Researcher: How does a nanobody grip a patch where exposed aspartates lie among leucines, valines and bare backbone? Burying a carboxylate costs hydration, while nonpolar side chains favor being covered. Our target is a rhodanese domain-containing protein from Veronia.

Target sequence: MLLTSNEIVEKAKVRIKEVDAQDFLLNMDKYVVIDVREKNELDDGYIDGSVHIPRGTLEMNILKLLSDTLKVTNIEHQPIMLYCRTGARSALSADALQGMGFKEVYSLAGGFKKWQELDYPTVSKK

Starting nanobody: QVQLVETGGGLVQTGGSLRLSCKASGRTSSIRFVGWFRQAPGKERDFVAKIHWELGLPTYADSVKGRFTISRDNASNMVYLLMNNLKPEDTAVYYCAAAAFRYVDGIGGLAEYYWGQGTQVTVSS

Modelled complex:
């Protein structure tokens, strides 16, 4: 029997940690923030300071980002905040990164949609 | 490069009040938080309060809630810490700190922290 997308997302959410938008806003300086949306979704804005890595290439690029680009010294324990539009793709992403051995991985509950609904700061178009 | 300069420290009696000021200058557009930490003799530097730069939303350590108020003045790049009902255990060097996002080749990244030189607050019995 096939699982629906909602079912696999809810299973991932049981295994991963979600952070609500207000807690994230007040503590953004703690995280490497990764936007896992598709490139065209950024046309409507994004969270300042985020790194864009689409969901489909996340696992292949995350270590290069942390090691080579950002020069993080304790990669396994670096807090990582993942977000997408609603929190579904980022929950799946957090689950995948935990499977790789990352110890401090989080998904933004409600995603960019909730962030915008709360009128929190965004950056438009680079 | 962000520069932070604290003023307003001094000697005060138990129950008294002081207001600390922190002037931010330099590349202030990258600042996302400004806050206060303190270090008592022989102890580690402890968080006191911080304020979200753009939104003005404060966060406080439990030990100072209800007594201290952090605020900022958008026009002057100033951050203030109003300290009321001071106690001897509040005696410390108080440091202003800023968290600024650093970008590598236009790519987002980790916050970088900048510190002031500190200002002494002494609360006598």

Modeller: The structures and binding effects are all predictions, obtained by scoring modelled interfaces. Numbering runs sequentially along each chain, without an antibody scheme. Initially, the binder's CDR1 reaches target Asp48 and the stretch from Leu26 to Asp29. CDR2 covers target Leu25, Leu26 and Pro121, and CDR3 spreads across Asp29, Val32, the loop around Gly49, and Thr69. Each mutant is compared with the reference, the best design so far.

Researcher: What does p.Glu54Asp+p.Tyr113Asn do to the starting nanobody?

Modeller: Predicted affinity decreases sharply. In the reference, Glu54 in CDR2 rests on target Pro121, and Tyr113 in CDR3 hydrogen-bonds to target Asp29. Both replacements are shorter and may fall out of reach, but the mutant has no reliable pose, and neither mutation can be singled out.

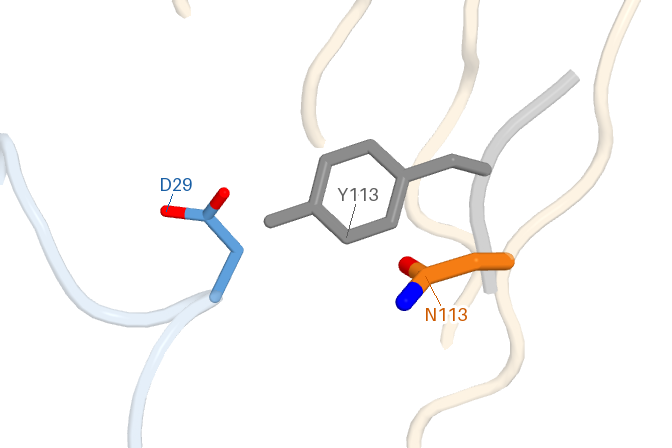
Binder p.Tyr113Asn near target Asp29, with the old side chain gray, the new one orange and target residues blue. Only one of the repeated predictions is pictured each time, with dashes for its possible hydrogen bonds; a bond that most other predictions lack is treated as absent in the text.

Researcher: And p.Glu54Ile+p.Ala99Asn?

Modeller: This is expected to be a much weaker binder, again with an uncertain pose. Position 54 becomes branched and nonpolar beside target Pro121. Ala99 in CDR3 sits against target Asp29, where asparagine might be too bulky, though either mutation could be responsible.

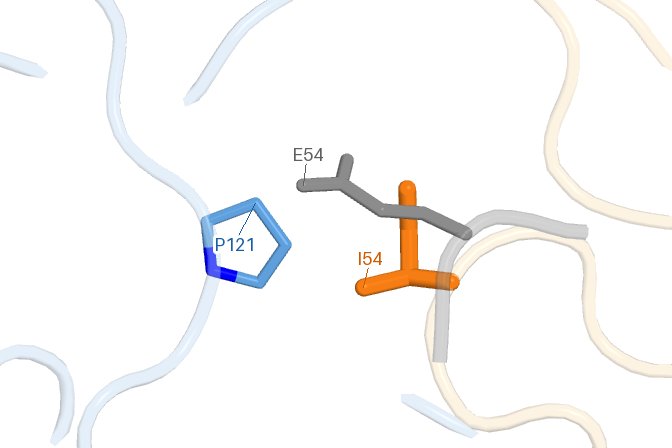
Binder p.Glu54Ile beside target Pro121.

Researcher: What about p.Ala111Gly in CDR3?

Modeller: Predicted binding is greatly reduced. Ala111 packs against target Asp29, whereas glycine hardly reaches it, and binder Phe101 loses its contact with Asp29 too. Removing the methyl group probably both empties a small space and loosens the loop.

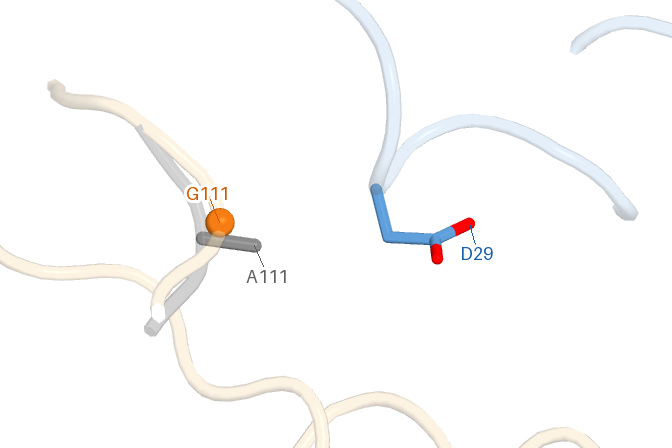
Binder p.Ala111Gly with target Asp29.

Researcher: How does p.Leu55Pro fare in CDR2?

Modeller: Predicted affinity falls steeply. Leu55 spans target Leu25 and Pro121, a natural nonpolar match. Proline has less reach and restricts the backbone, so it could disturb that fit, but no dependable pose emerges to show how.

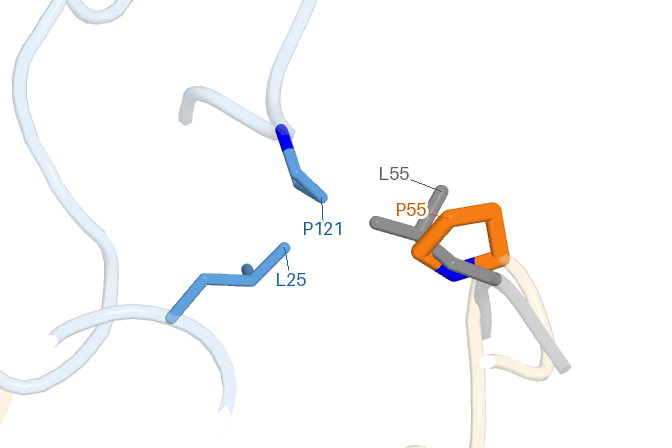
Binder p.Leu55Pro laid onto the reference pose, with target Leu25 and Pro121.

Researcher: What happens with p.Leu110Val in CDR3?

Modeller: Predicted binding is improved, and this mutant becomes the reference. Leu110 lies against target Val32, which the shorter valine only grazes. The contacts don't explain the gain, although a smaller hydrophobic residue might let the loop settle more comfortably.

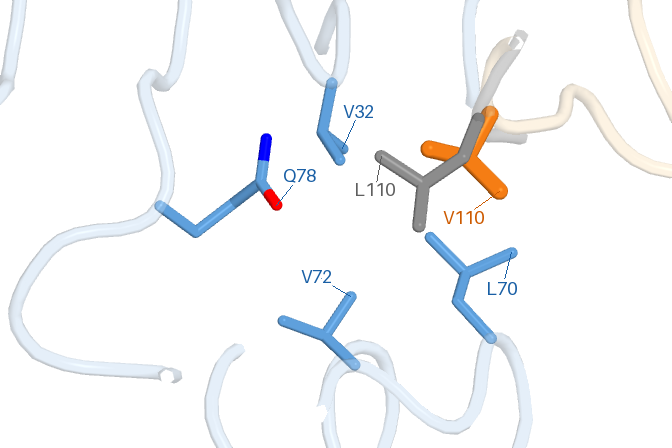
Binder p.Leu110Val among target Val32, Leu70, Val72 and Gln78.

Researcher: With Val110 in place, what does p.Phe101Gly do?

Modeller: The mutant is expected to be a far weaker binder. The Phe101 ring in CDR3 covers target Met28 and Gly49, while glycine keeps no consistent contact. Losing that nonpolar cover, along with added loop flexibility, is a plausible cause.

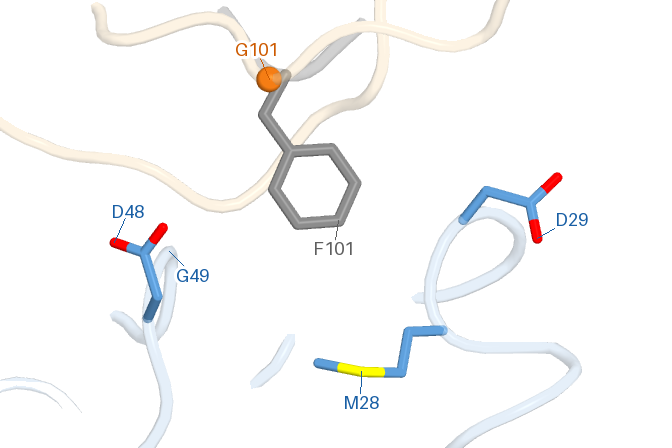
Binder p.Phe101Gly with target Met28, Asp29, Asp48 and Gly49.

Researcher: And p.Gly108Asn, further along that loop?

Modeller: Predicted affinity decreases. Gly108 makes a backbone-to-backbone hydrogen bond with target Ser50, and asparagine trades it for packing against target Gly49. Its amide side chain may be awkward to accommodate where the two main chains approach so closely.

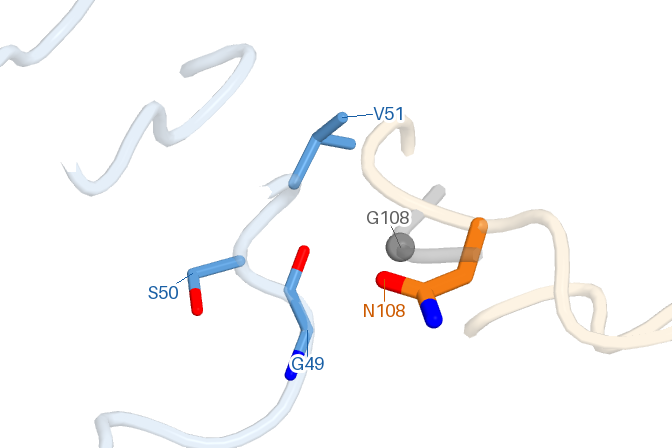
Binder p.Gly108Asn beside target Gly49, Ser50 and Val51.

Researcher: What is the effect of p.Arg102His?

Modeller: Predicted binding is reduced. Arg102 in CDR3 hydrogen-bonds to the backbone of target Leu70, but histidine finds no lasting partner. It can donate hydrogen bonds too, yet probably lacks the length to reach that carbonyl.

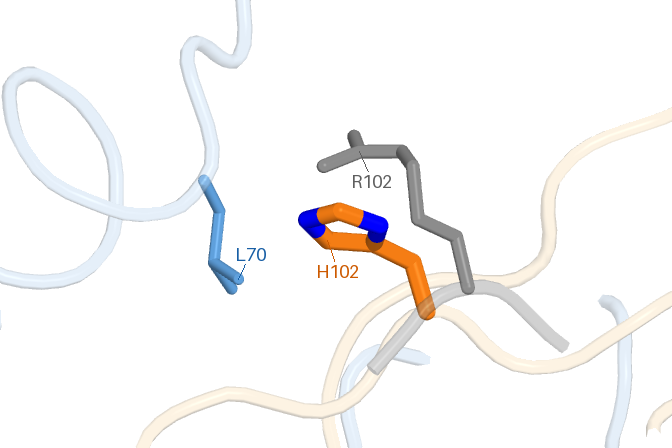
Binder p.Arg102His near target Leu70.

Researcher: How about p.Phe101Ser?

Modeller: Predicted affinity drops heavily. Like glycine, serine gives up the packing on target Met28 and Gly49, and binder Tyr113 also stops packing against target Asp29. Since serine is less flexible than glycine, missing hydrophobic bulk looks like the shared problem.

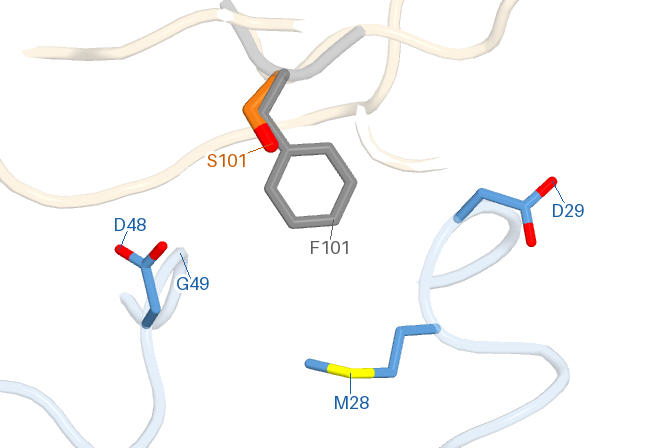
Binder p.Phe101Ser with target Met28, Asp29, Asp48 and Gly49.

Researcher: What comes of p.Glu54Gln+p.Ala111Pro?

Modeller: Predicted binding is essentially unchanged, so the reference stays. Gln54 loses steady contact with target Pro121. Pro111 lies on target Lys30, Tyr31 and Val32, where alanine lay on Asp29. Binder Val110 gains target Val72, but binder Tyr113 loses both its hydrogen bond and its packing with Asp29. These gains and losses may cancel.

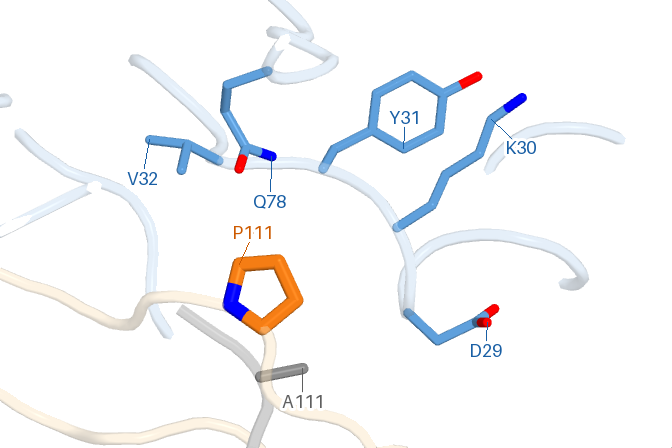
Binder p.Ala111Pro with target Asp29, Lys30, Tyr31 and Val32.

Researcher: And p.Arg32Leu+p.Glu54Gln?

Modeller: This is expected to be a stronger binder, and both mutations enter the reference. In CDR1, Arg32 forms a salt bridge with target Asp48, whereas leucine packs on target Met28 and Asp29. Gln54 keeps the Pro121 contact without a charge. Binder Lys50 loses its hydrogen bond to target Asn27 and its salt bridge to Asp29. Exposed ion pairs may be worth less here than packing, although the credit belongs to the two mutations together.

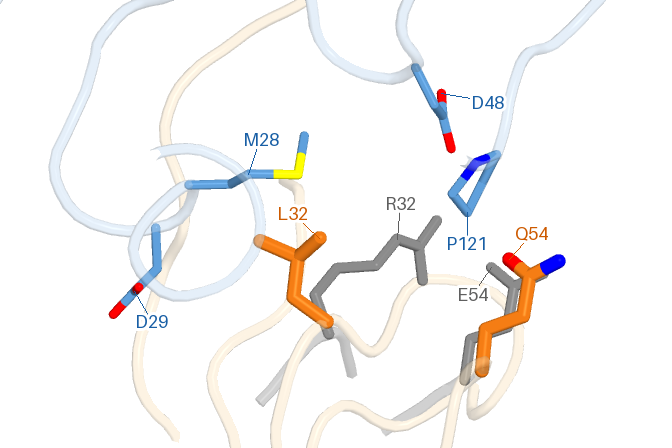
Binder p.Arg32Leu+p.Glu54Gln with target Met28, Asp29, Asp48 and Pro121.

Researcher: What does p.Gly108Ala do on that background?

Modeller: Predicted affinity stays about level, and Gly108 is retained. Alanine swaps the backbone bond with target Ser50 for packing on Gly49. Binder Gly109 loses its backbone bond to Gly49, and binder Val104 and Val110 leave target Leu70. The contacts don't explain why this costs so little. Since asparagine also loses the Ser50 bond, its penalty may come from size or polarity.

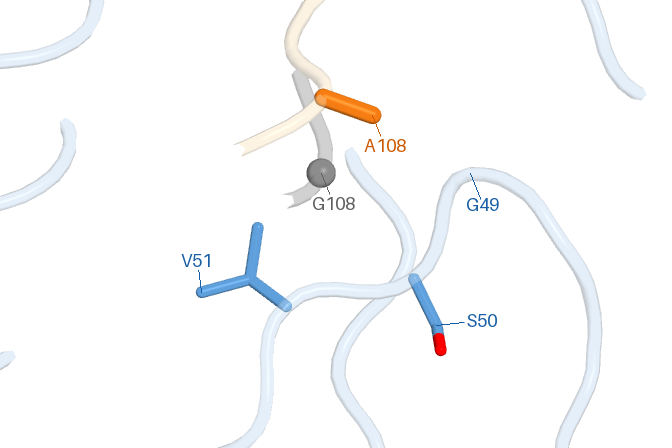
Binder p.Gly108Ala beside target Gly49, Ser50 and Val51.

Researcher: How does p.Leu57Glu+p.Phe101Gln compare?

Modeller: Predicted binding is severely reduced, and the pose is unresolved. In the reference, Leu57 in CDR2 only brushes target Leu25 and Leu26, while Phe101 now lies over Asp48 and Gly49. Both nonpolar residues become polar, and one adds negative charge near an acidic site. That fits the earlier losses at 101, but Glu57 could contribute as well.

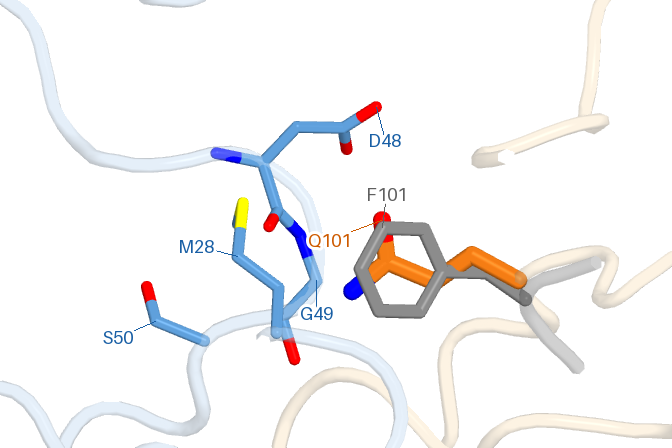
Binder p.Phe101Gln laid onto the reference pose, with target Met28, Asp48, Gly49 and Ser50.

Researcher: What about p.Ala111Pro by itself?

Modeller: Predicted affinity increases, making this the new reference. Proline keeps alanine's contact with target Asp29 and adds Tyr31. Binder Phe33 gains target Asn27, binder Lys50 regains its Asp29 salt bridge, and binder Ile107 replaces Val104 against target Thr69. The ring plausibly fills space and stiffens CDR3, the reverse of glycine. The earlier Pro111 mutant differs only in having Arg32, so the benefit seems to depend on context.

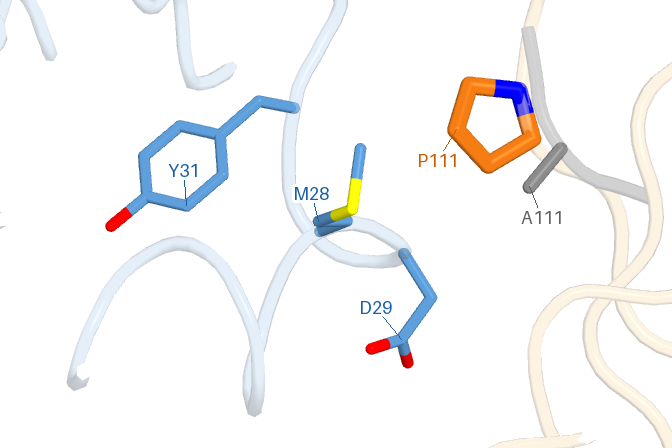
Binder p.Ala111Pro with target Met28, Asp29 and Tyr31.

Researcher: With Pro111 included, what does p.Phe101Leu+p.Tyr113His do?

Modeller: Predicted binding is improved, and both mutations are carried forward. Leu101 only skims target Asp48 and Gly49, which phenylalanine packed against. His113 preserves tyrosine's hydrogen bond to target Asp29 without the packing. Binder Phe33 gains target Met28, while the Lys50 salt bridge disappears again. Neither mutation is isolated, but 101 evidently need not be aromatic. Its hydrophobic bulk may support the binder's own loops as much as it covers the target.

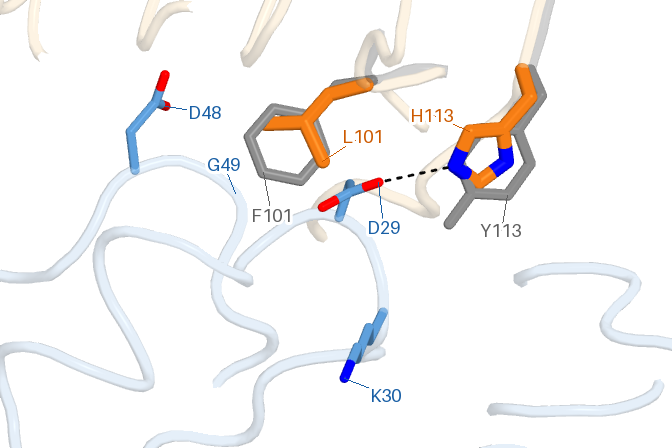
Binder p.Phe101Leu+p.Tyr113His with target Asp29, Lys30, Asp48 and Gly49.

Researcher: And p.Phe33Trp+p.Leu55Asn?

Modeller: The mutant is expected to be a much weaker binder. Phe33 in CDR1 lies along target Leu26, Asn27, Met28 and Asp29. Tryptophan gains a hydrogen bond to Asp29 but packs on that residue alone. Asn55 scarcely meets target Leu25 and loses Pro121. One new polar bond seems poor compensation for two diminished packing surfaces, though their shares can't be separated.

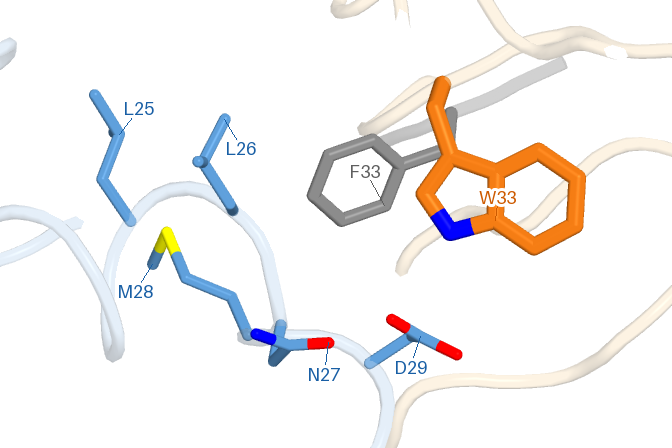
Binder p.Phe33Trp along target Leu25, Leu26, Asn27, Met28 and Asp29.

Researcher: What follows from p.Arg102Asp?

Modeller: Predicted affinity decreases greatly. Aspartate cannot donate arginine's hydrogen bond to the backbone of target Leu70, and it holds no stable contact. Binder Leu101 gains packing on target Gly49, but Phe33 loses target Asn27 and Met28, and Pro111 loses target Tyr31. Together with the histidine result, this suggests a need for a long donor, with negative charge perhaps an added burden.

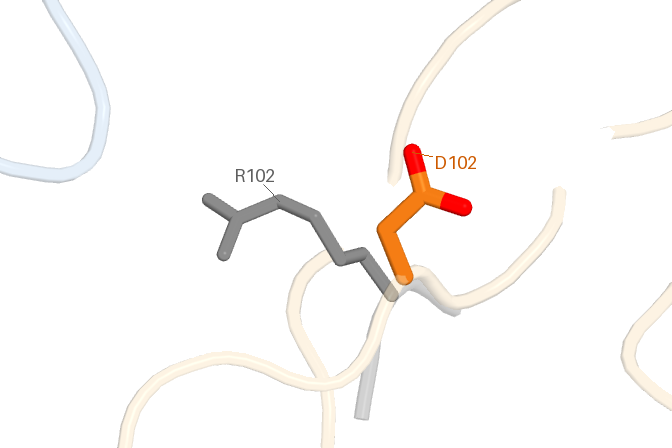
Binder p.Arg102Asp, with the reference laid onto the mutant's pose and no target residue close enough to draw.

Researcher: What does p.Gly109His do in CDR3?

Modeller: Predicted binding is markedly reduced. Gly109 pairs its backbone with target Gly49, whereas histidine makes only glancing contact with Asp48, Gly49 and Ser50. Binder Lys50 recovers its bonds to target Asn27 and Asp29, but Leu32 loses Asp29, and Phe33 loses Asn27 and Met28. The Ala108 mutant tolerates losing the same backbone bond, so the likelier cause is a bulky ring shifting the wider interface.

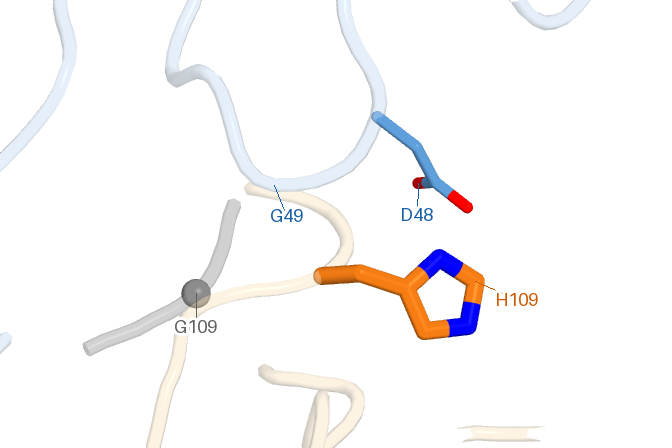
Binder p.Gly109His beside target Asp48 and Gly49.

Researcher: Which design comes out best overall?

Modeller: The one carrying p.Arg32Leu+p.Glu54Gln+p.Phe101Leu+p.Leu110Val+p.Ala111Pro+p.Tyr113His. It is expected to be a much stronger binder than the starting nanobody, and its interface is modelled with confidence.

Final sequence: QVQLVETGGGLVQTGGSLRLSCKASGRTSSILFVGWFRQAPGKERDFVAKIHWQLGLPTYADSVKGRFTISRDNASNMVYLLMNNLKPEDTAVYYCAAAALRYVDGIGGVPEHYWGQGTQVTVSS

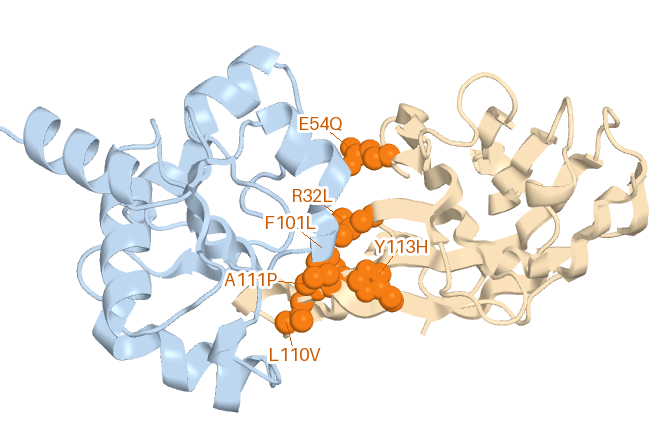
The final complex, with the target pale blue, the binder pale orange and side chains that differ from the start as orange spheres.

Researcher: So what does this target want from a binder?

Modeller: The predictions favor close, largely nonpolar packing, with a few well-placed hydrogen bonds. Target Asp29 is the hub, surrounded by binder Leu32, Phe33, Ala99 and Pro111, with His113 as a hydrogen-bond partner. Phe33 extends along the helix to target Leu26, and Leu55 covers target Leu25 and Pro121 beside a neutral Gln54.

In CDR3, the models favor a sizeable hydrophobic residue at 101, a long donor such as arginine at 102 for the backbone of target Leu70, and compact valine at 110. They prefer glycine or alanine at 108, and glycine at 109 against target Gly49. Binder Tyr103 bonds to target Asp48, and Val104 and Ile107 cover target Leu70 and Thr69, though those binder positions remain untested.

The predictions argue against small or polar residues at 101, short or acidic ones at 102, proline at 55, glycine at 111, and bulky side chains at 108 or 109. Despite the target's exposed aspartates, they give no reason to sacrifice packing for a salt bridge.